Student: The target is holo-[acyl-carrier-protein] synthase: MIIGIGSDLIDITRVGKVIERHGERFLDRIFTAAERAKAERRAKNEKMVVATYAKRFAAKEACSKALGTGIRRGVWWRDMGVVNLPGGRPTMQLTGGALARLQALTPDGFEARIDVSITDDWPLAQAFVIISAVPLAKS

The starting minibinder is: PETKKEHNDELIAFLRRNMATVGRIFQLVEEIGGSPETKKAAFKELDELAKLIRDLMKELKDSN

A model of the two together, with the target as the first chain:
Amino acid sequence: MIIGIGSDLIDITRVGKVIERHGERFLDRIFTAAERAKAERRAKNEKMVVATYAKRFAAKEACSKALGTGIRRGVWWRDMGVVNLPGGRPTMQLTGGALARLQALTPDGFEARIDVSITDDWPLAQAFVIISAVPLAKS
Amino acid sequence: PETKKEHNDELIAFLRRNMATVGRIFQLVEEIGGSPETKKAAFKELDELAKLIRDLMKELKDSN
Repeated sequence: MIIGIGSDLIDITRVGKVIERHGERFLDRIFTAAERAKAERRAKNEKMVVATYAKRFAAKEACSKALGTGIRRGVWWRDMGVVNLPGGRPTMQLTGGALARLQALTPDGFEARIDVSITDDWPLAQAFVIISAVPLAKS
Repeated sequence: PETKKEHNDELIAFLRRNMATVGRIFQLVEEIGGSPETKKAAFKELDELAKLIRDLMKELKDSN
């Protein structure tokens, strides 16, 4: 059963301007080390680097909405890490207050599943996050 | 894109694909959504996004 959804549609160029203005301070506050490594890896194309950051920014916004909190009440940017599964599919790895909120939403006898869709076509980026409760069953 | 019109048409196509995704999520919420509170919040989010997408597509079409 679905227990939360969120979305965010953003302007990549606005995220680019924030990065340009604030640099490492903004990046360190918002993104995990893994997310920064992904964005910066082998990127010869600055536009692609900015788009990668913008997509993760949108995913975190969408996730916070799916949690029902927004970025507040112990749910912070770095607690919602975008990671890639083998094969490149994105998902969310929650820690700290975000994980605590996810656990609070998940009924007993269920485990949470987070599905993420992230797309872009410059200058727009879109993220969707669906949080589902799936019955605990033999794996 | 080579022209403003071509770029706008690409963005309209992108937004149209995202609208299709909104429709699929709406259906999932109707079929397998949890509590009434979860459904209400999800439908509100989907309605707001659908309106934004429609407004952006209209703006792009009007500037073609």

Where do they meet?

Tutor: The binder lays two helices across the target's strands. The site runs from the target's Met1 and Ile2, over hydrophobic Ile5, Phe128 and Ile130, to Asp121 and the loop at Trp122 and Pro123. All structures and binding changes here are computed predictions, not observations. Each trial mutates the incumbent, the best binder so far.

Student: Is Ala42Val worth pursuing for binding?

Tutor: No, it is predicted to bind far worse. Ala42, in the second helix, rests against the target's Ile5. That fit probably leaves no room for a branched side chain.

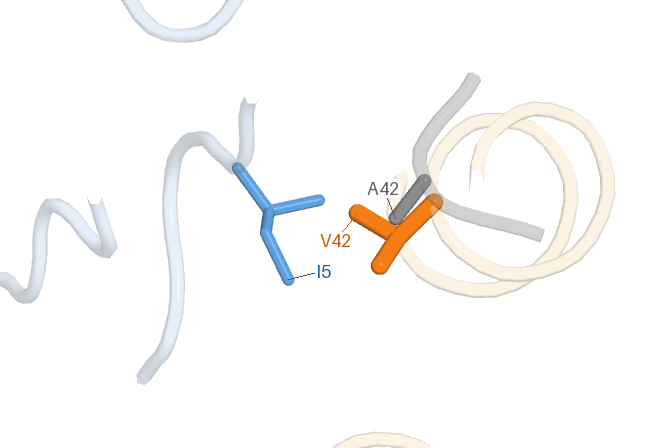
Ala42Val beside target Ile5, with the old side chain gray, the new one orange and the target blue. In every panel, a dashed line is a polar contact in that particular model; the text follows the consensus of the predictions, so the two can differ.

Student: How does Phe14Leu compare with the incumbent in affinity?

Tutor: It falls far short in the prediction. Phe14, in the first helix, covers the target's Thr119, Asp120, Asp121 and Leu124. Leucine is also hydrophobic, but likely cannot replace that broad, flat ring.

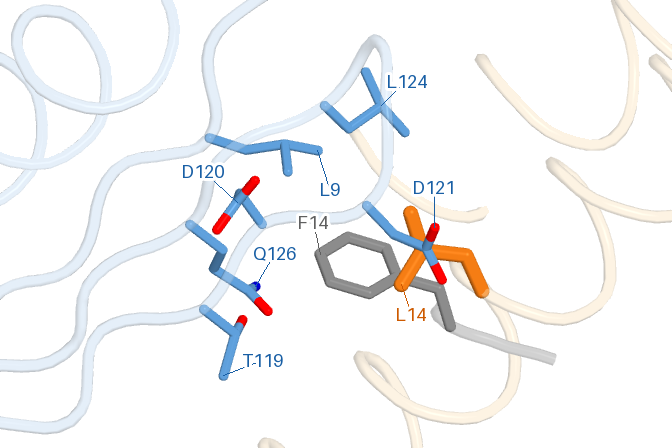
Phe14Leu with target Thr119, Asp120, Asp121 and Leu124.

Student: Does Leu11Ala hold the target more firmly?

Tutor: No, much less firmly, as modelled. Leu11, in the first helix, touches the target's Asp121, Pro123 and Leu124. Alanine's methyl group is probably too short to reach them.

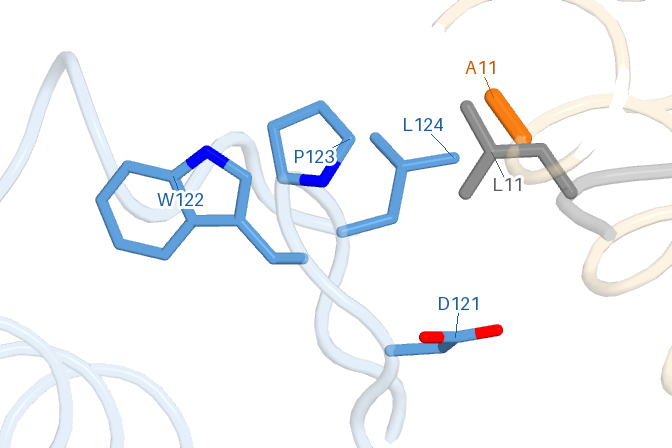
Leu11Ala near target Asp121, Pro123 and Leu124.

Student: What would you expect Thr21Phe to do to binding?

Tutor: Probably weaken it. Thr21, in the first helix, meets the target's Phe128. Phenylalanine keeps that contact and adds the target's Ser117, so the contacts alone do not explain the predicted loss.

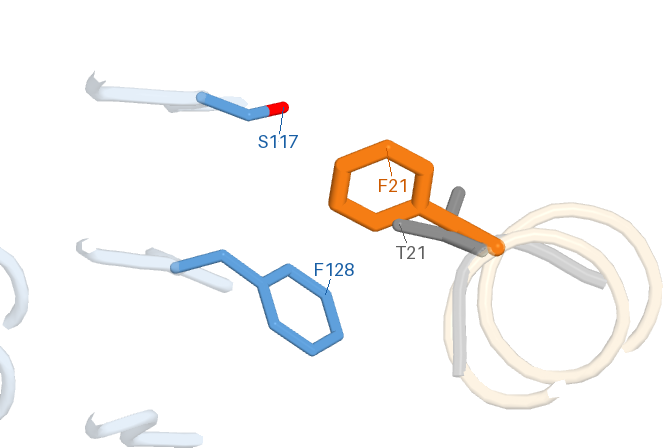
Thr21Phe beside target Ser117 and Phe128.

Student: Is Ile25Leu worth pursuing?

Tutor: No, its computed binding is far worse. Ile25, in the first helix, sits against the target's Phe128 and Ile130, and the variant has no reliable placement. Leucine is the same size, so where the side chain branches seems to matter.

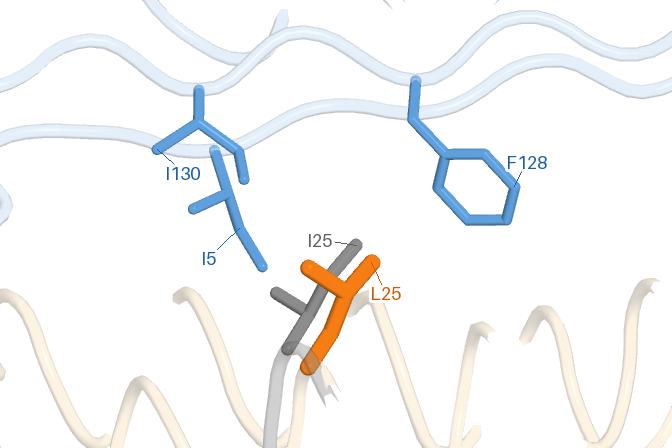
Ile25Leu with target Ile5, Phe128 and Ile130.

Student: How does Glu45Lys compare with the incumbent?

Tutor: Its predicted affinity is far lower. Glu45, in the second helix, touches the target's Ile5, hydrogen-bonds to its Ser7 side chain and backbone, and forms a salt bridge with its Lys65. Lysine presumably forfeits this carboxylate network and brings two positive charges together.

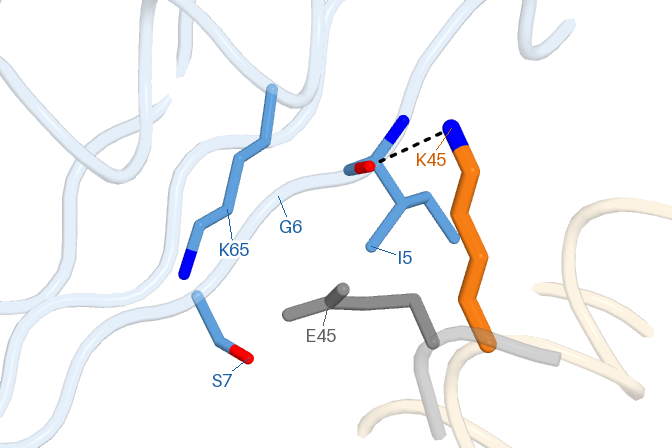
Glu45Lys among target Ile5, Gly6, Ser7 and Lys65.

Student: Does Leu11Met give a firmer hold?

Tutor: No, a much looser one is predicted. Methionine is hydrophobic, but its flexible, unbranched chain may fit the target's Pro123 and Leu124 less snugly than leucine does.

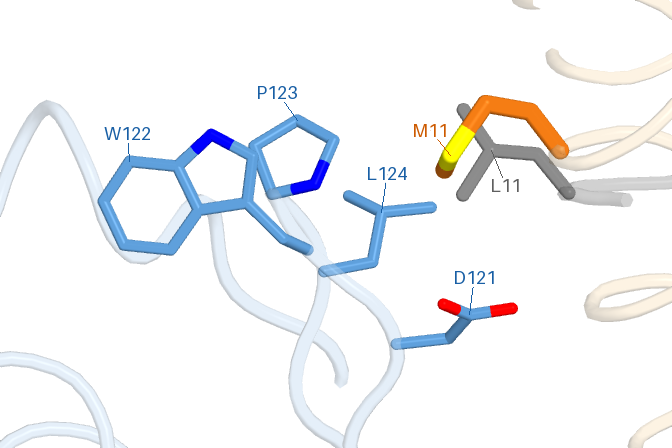
Leu11Met near target Asp121, Pro123 and Leu124.

Student: What should Gly34Gln do to binding, if anything?

Tutor: It is expected to weaken it greatly. Gly34, in the loop between the binder's helices, makes a backbone hydrogen bond with the target's Ile2. A long side chain may crowd this close approach.

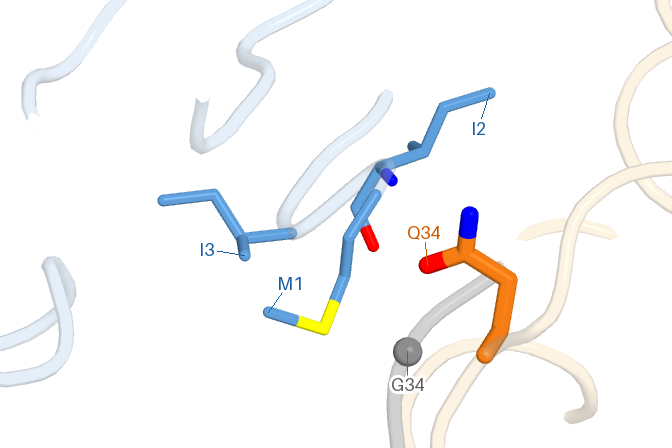
Gly34Gln beside target Met1, Ile2 and Ile3.

Student: Is Ile25Ser worth taking further?

Tutor: No, it binds far worse in the model. Small, polar serine probably cannot cover the target's Phe128 and Ile130 as isoleucine does.

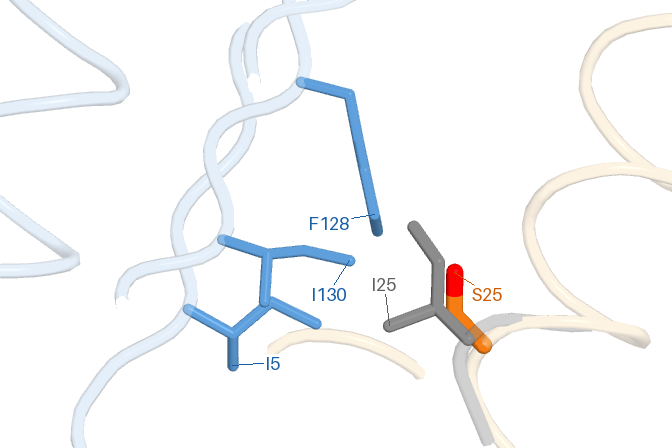
Ile25Ser with target Ile5, Phe128 and Ile130.

Student: How does Gly34Phe stand against the incumbent?

Tutor: Far below it in predicted affinity. Glycine lets the loop lie against the backbone of the target's Ile2, where a bulky ring likely has too little space.

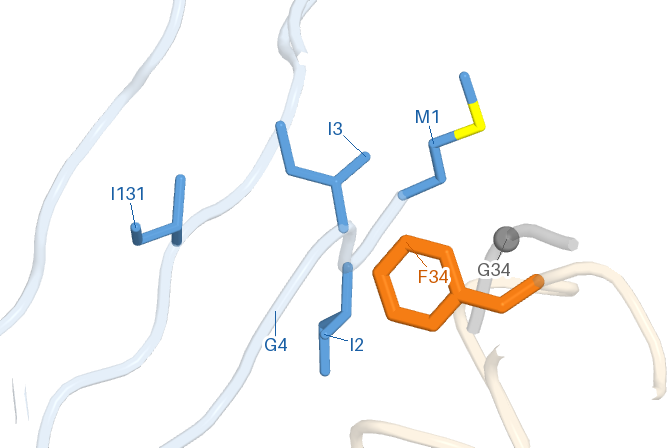
Gly34Phe, overlaid on the incumbent's pose, near target Met1, Ile2, Ile3, Gly4 and Ile131.

Student: Does Ile53Arg leave the target more firmly bound?

Tutor: No, far less firmly, by the prediction. Ile53, in the second helix, only grazes the target's Leu9 and Gln126, so its contacts explain little. A long, charged side chain may disturb nearby packing.

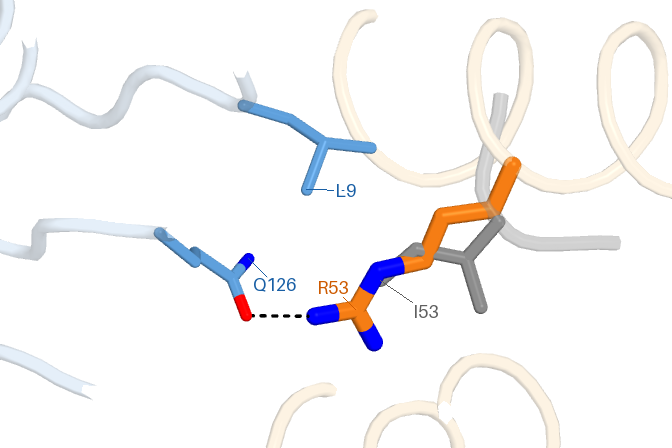
Ile53Arg near target Leu9 and Gln126.

Student: What do you expect from Asn18Ala?

Tutor: Much weaker predicted binding. Asn18, in the first helix, lies against the target's Gln126. Its amide may suit that polar neighbor in a way the shorter alanine cannot.

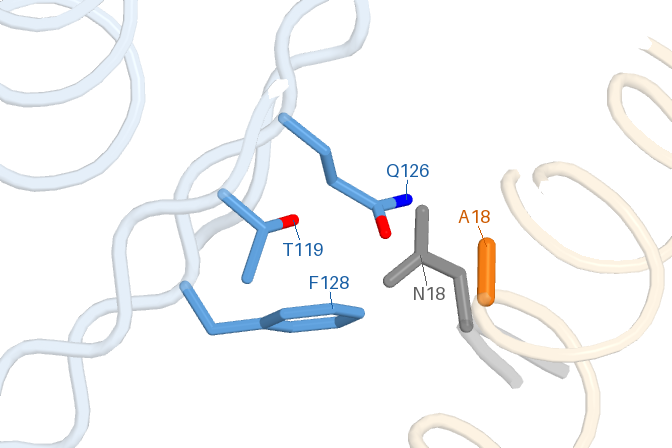
Asn18Ala with target Thr119, Gln126 and Phe128.

Student: Does Thr38Leu merit pursuing?

Tutor: No, it is modelled as binding far worse. Thr38, early in the second helix, contacts the target's Ile3. Leucine would suit that partner chemically, so its greater bulk may be the problem.

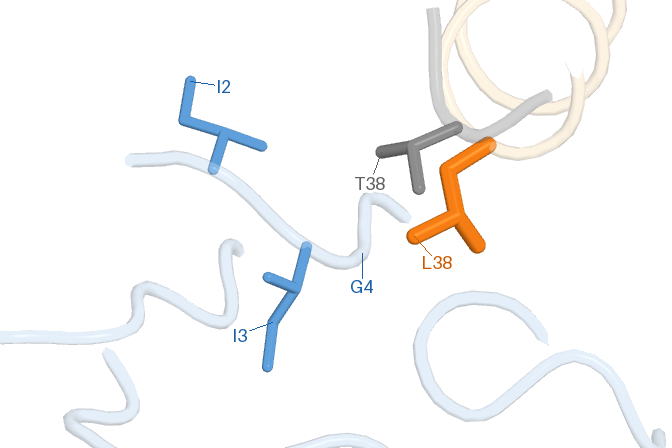
Thr38Leu beside target Ile2, Ile3 and Gly4.

Student: How does Leu56His compare in affinity?

Tutor: It is predicted to trail the incumbent by a wide margin. Leu56, in the second helix, merely brushes the target's Leu9. Histidine's polarity may be unwelcome there, but so slight a contact leaves the loss largely unexplained.

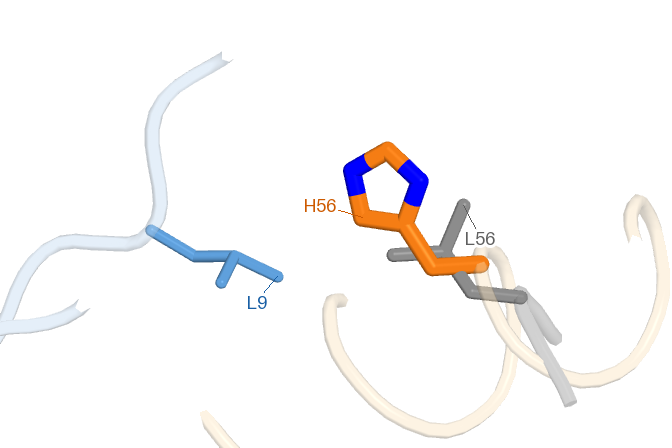
Leu56His near target Leu9.

Student: Does Leu11Arg bind more firmly?

Tutor: No, much less firmly, as computed. Arginine could in principle pair with the target's Asp121, yet no convincing complex emerges. As with alanine and methionine, losing leucine's fit against the target's Pro123 and Leu124 is a plausible cause.

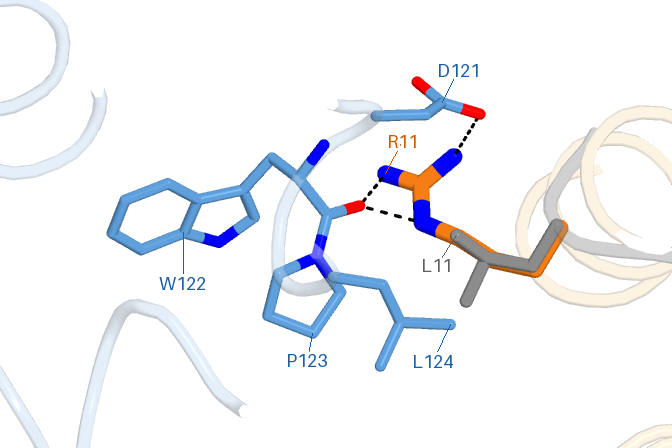
Leu11Arg near target Asp121, Pro123 and Leu124.

Student: What would Ile25Trp do to binding?

Tutor: It is expected to weaken it sharply. Tryptophan is probably too large for isoleucine's place on the target's Phe128 and Ile130. Together with leucine and serine, it suggests that this position needs a particular shape.

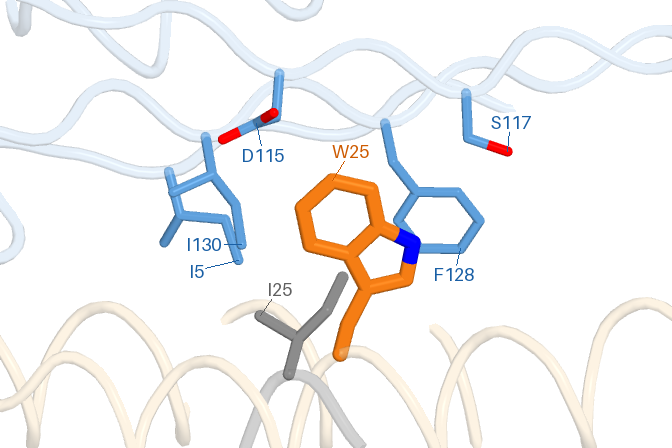
Ile25Trp with target Ile5, Asp115, Ser117, Phe128 and Ile130.

Student: Is Glu10Arg worth pursuing?

Tutor: Yes, it is predicted to bind far better, and it becomes the incumbent. Glu10, in the first helix, puts a negative charge near the target's Asp121. Arginine instead lies against that aspartate, forms a salt bridge with it and hydrogen-bonds to the backbone of the target's Trp122. Turning repulsion into attraction likely explains the gain.

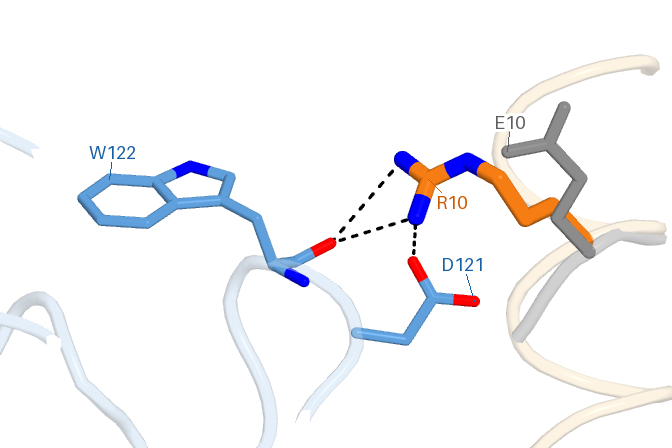
Glu10Arg beside target Asp121 and Trp122.

Student: How does adding Gly34Ala compare with this incumbent?

Tutor: It outperforms it in predicted affinity, so both mutations carry forward. Alanine nestles against the target's Ile2, whose backbone now hydrogen-bonds to the binder's Gly33 instead of its residues 32 and 34. The binder's Ile32 also reaches the target's Met1, while the target's Ile5 gains contact with binder Ile25 and loses it with binder Glu45 and Leu46. A methyl group seems to fit where glutamine and phenylalanine do not, although those variants lack Arg10.

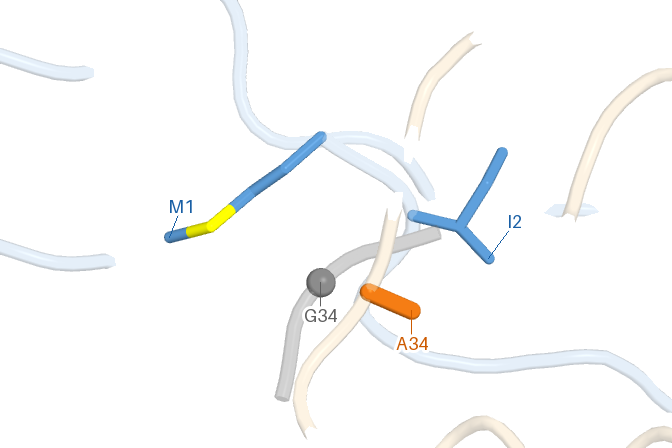
Gly34Ala beside target Met1 and Ile2.

Student: Does adding Glu45Tyr hold the target more firmly?

Tutor: No, far less firmly in the prediction, so the incumbent stays. Here Glu45 touches the target's Gly6 and Ser7, retaining its hydrogen bonds to that serine and its salt bridge to the target's Lys65. Tyrosine, like lysine, lacks the carboxylate these bonds appear to need.

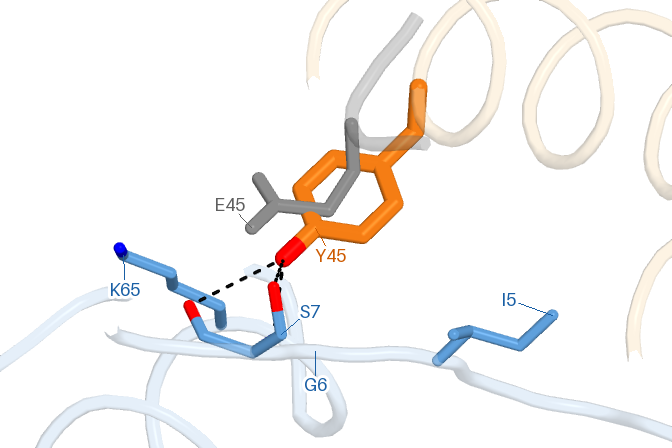
Glu45Tyr among target Ile5, Gly6, Ser7 and Lys65.

Student: Which design is best overall?

Tutor: Glu10Arg/Gly34Ala, predicted to bind far better than the start: PETKKEHNDRLIAFLRRNMATVGRIFQLVEEIGASPETKKAAFKELDELAKLIRDLMKELKDSN

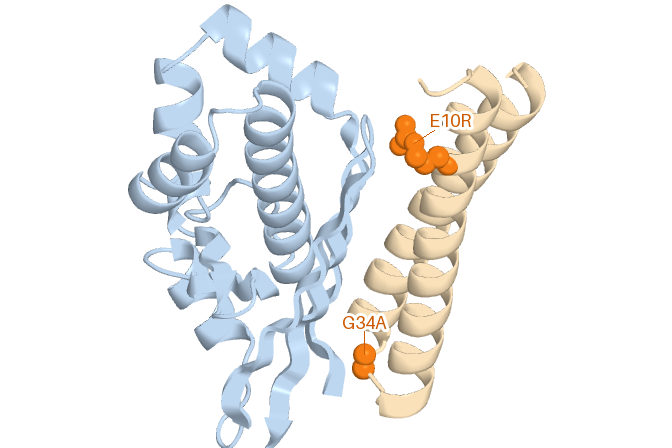
The final complex, with the target pale blue, the binder pale orange and the Glu10Arg/Gly34Ala side chains as orange spheres.

Student: What does this target want from a binder?

Tutor: The predictions favor complementary charges at two places: binder Arg10 facing target Asp121, and binder Glu45 facing target Lys65 and Ser7. They also favor closely fitted hydrophobic side chains, with binder Leu11 by target Pro123, the binder's Phe14 ring over target residues 119 to 121 and Leu124, and binder Ile25 on target Ile5, Phe128 and Ile130. Polar Asn18 on the binder suits the target's Gln126.

Elsewhere on the binder, they favor compact residues: alanine at 34 and 42, and threonine at 21 and 38. They disfavor extra bulk at those positions, a negative charge at 10, losing the carboxylate at 45, and putting arginine at 53 or histidine at 56. Even conservative hydrophobic swaps at 11, 14 and 25 are predicted to be costly.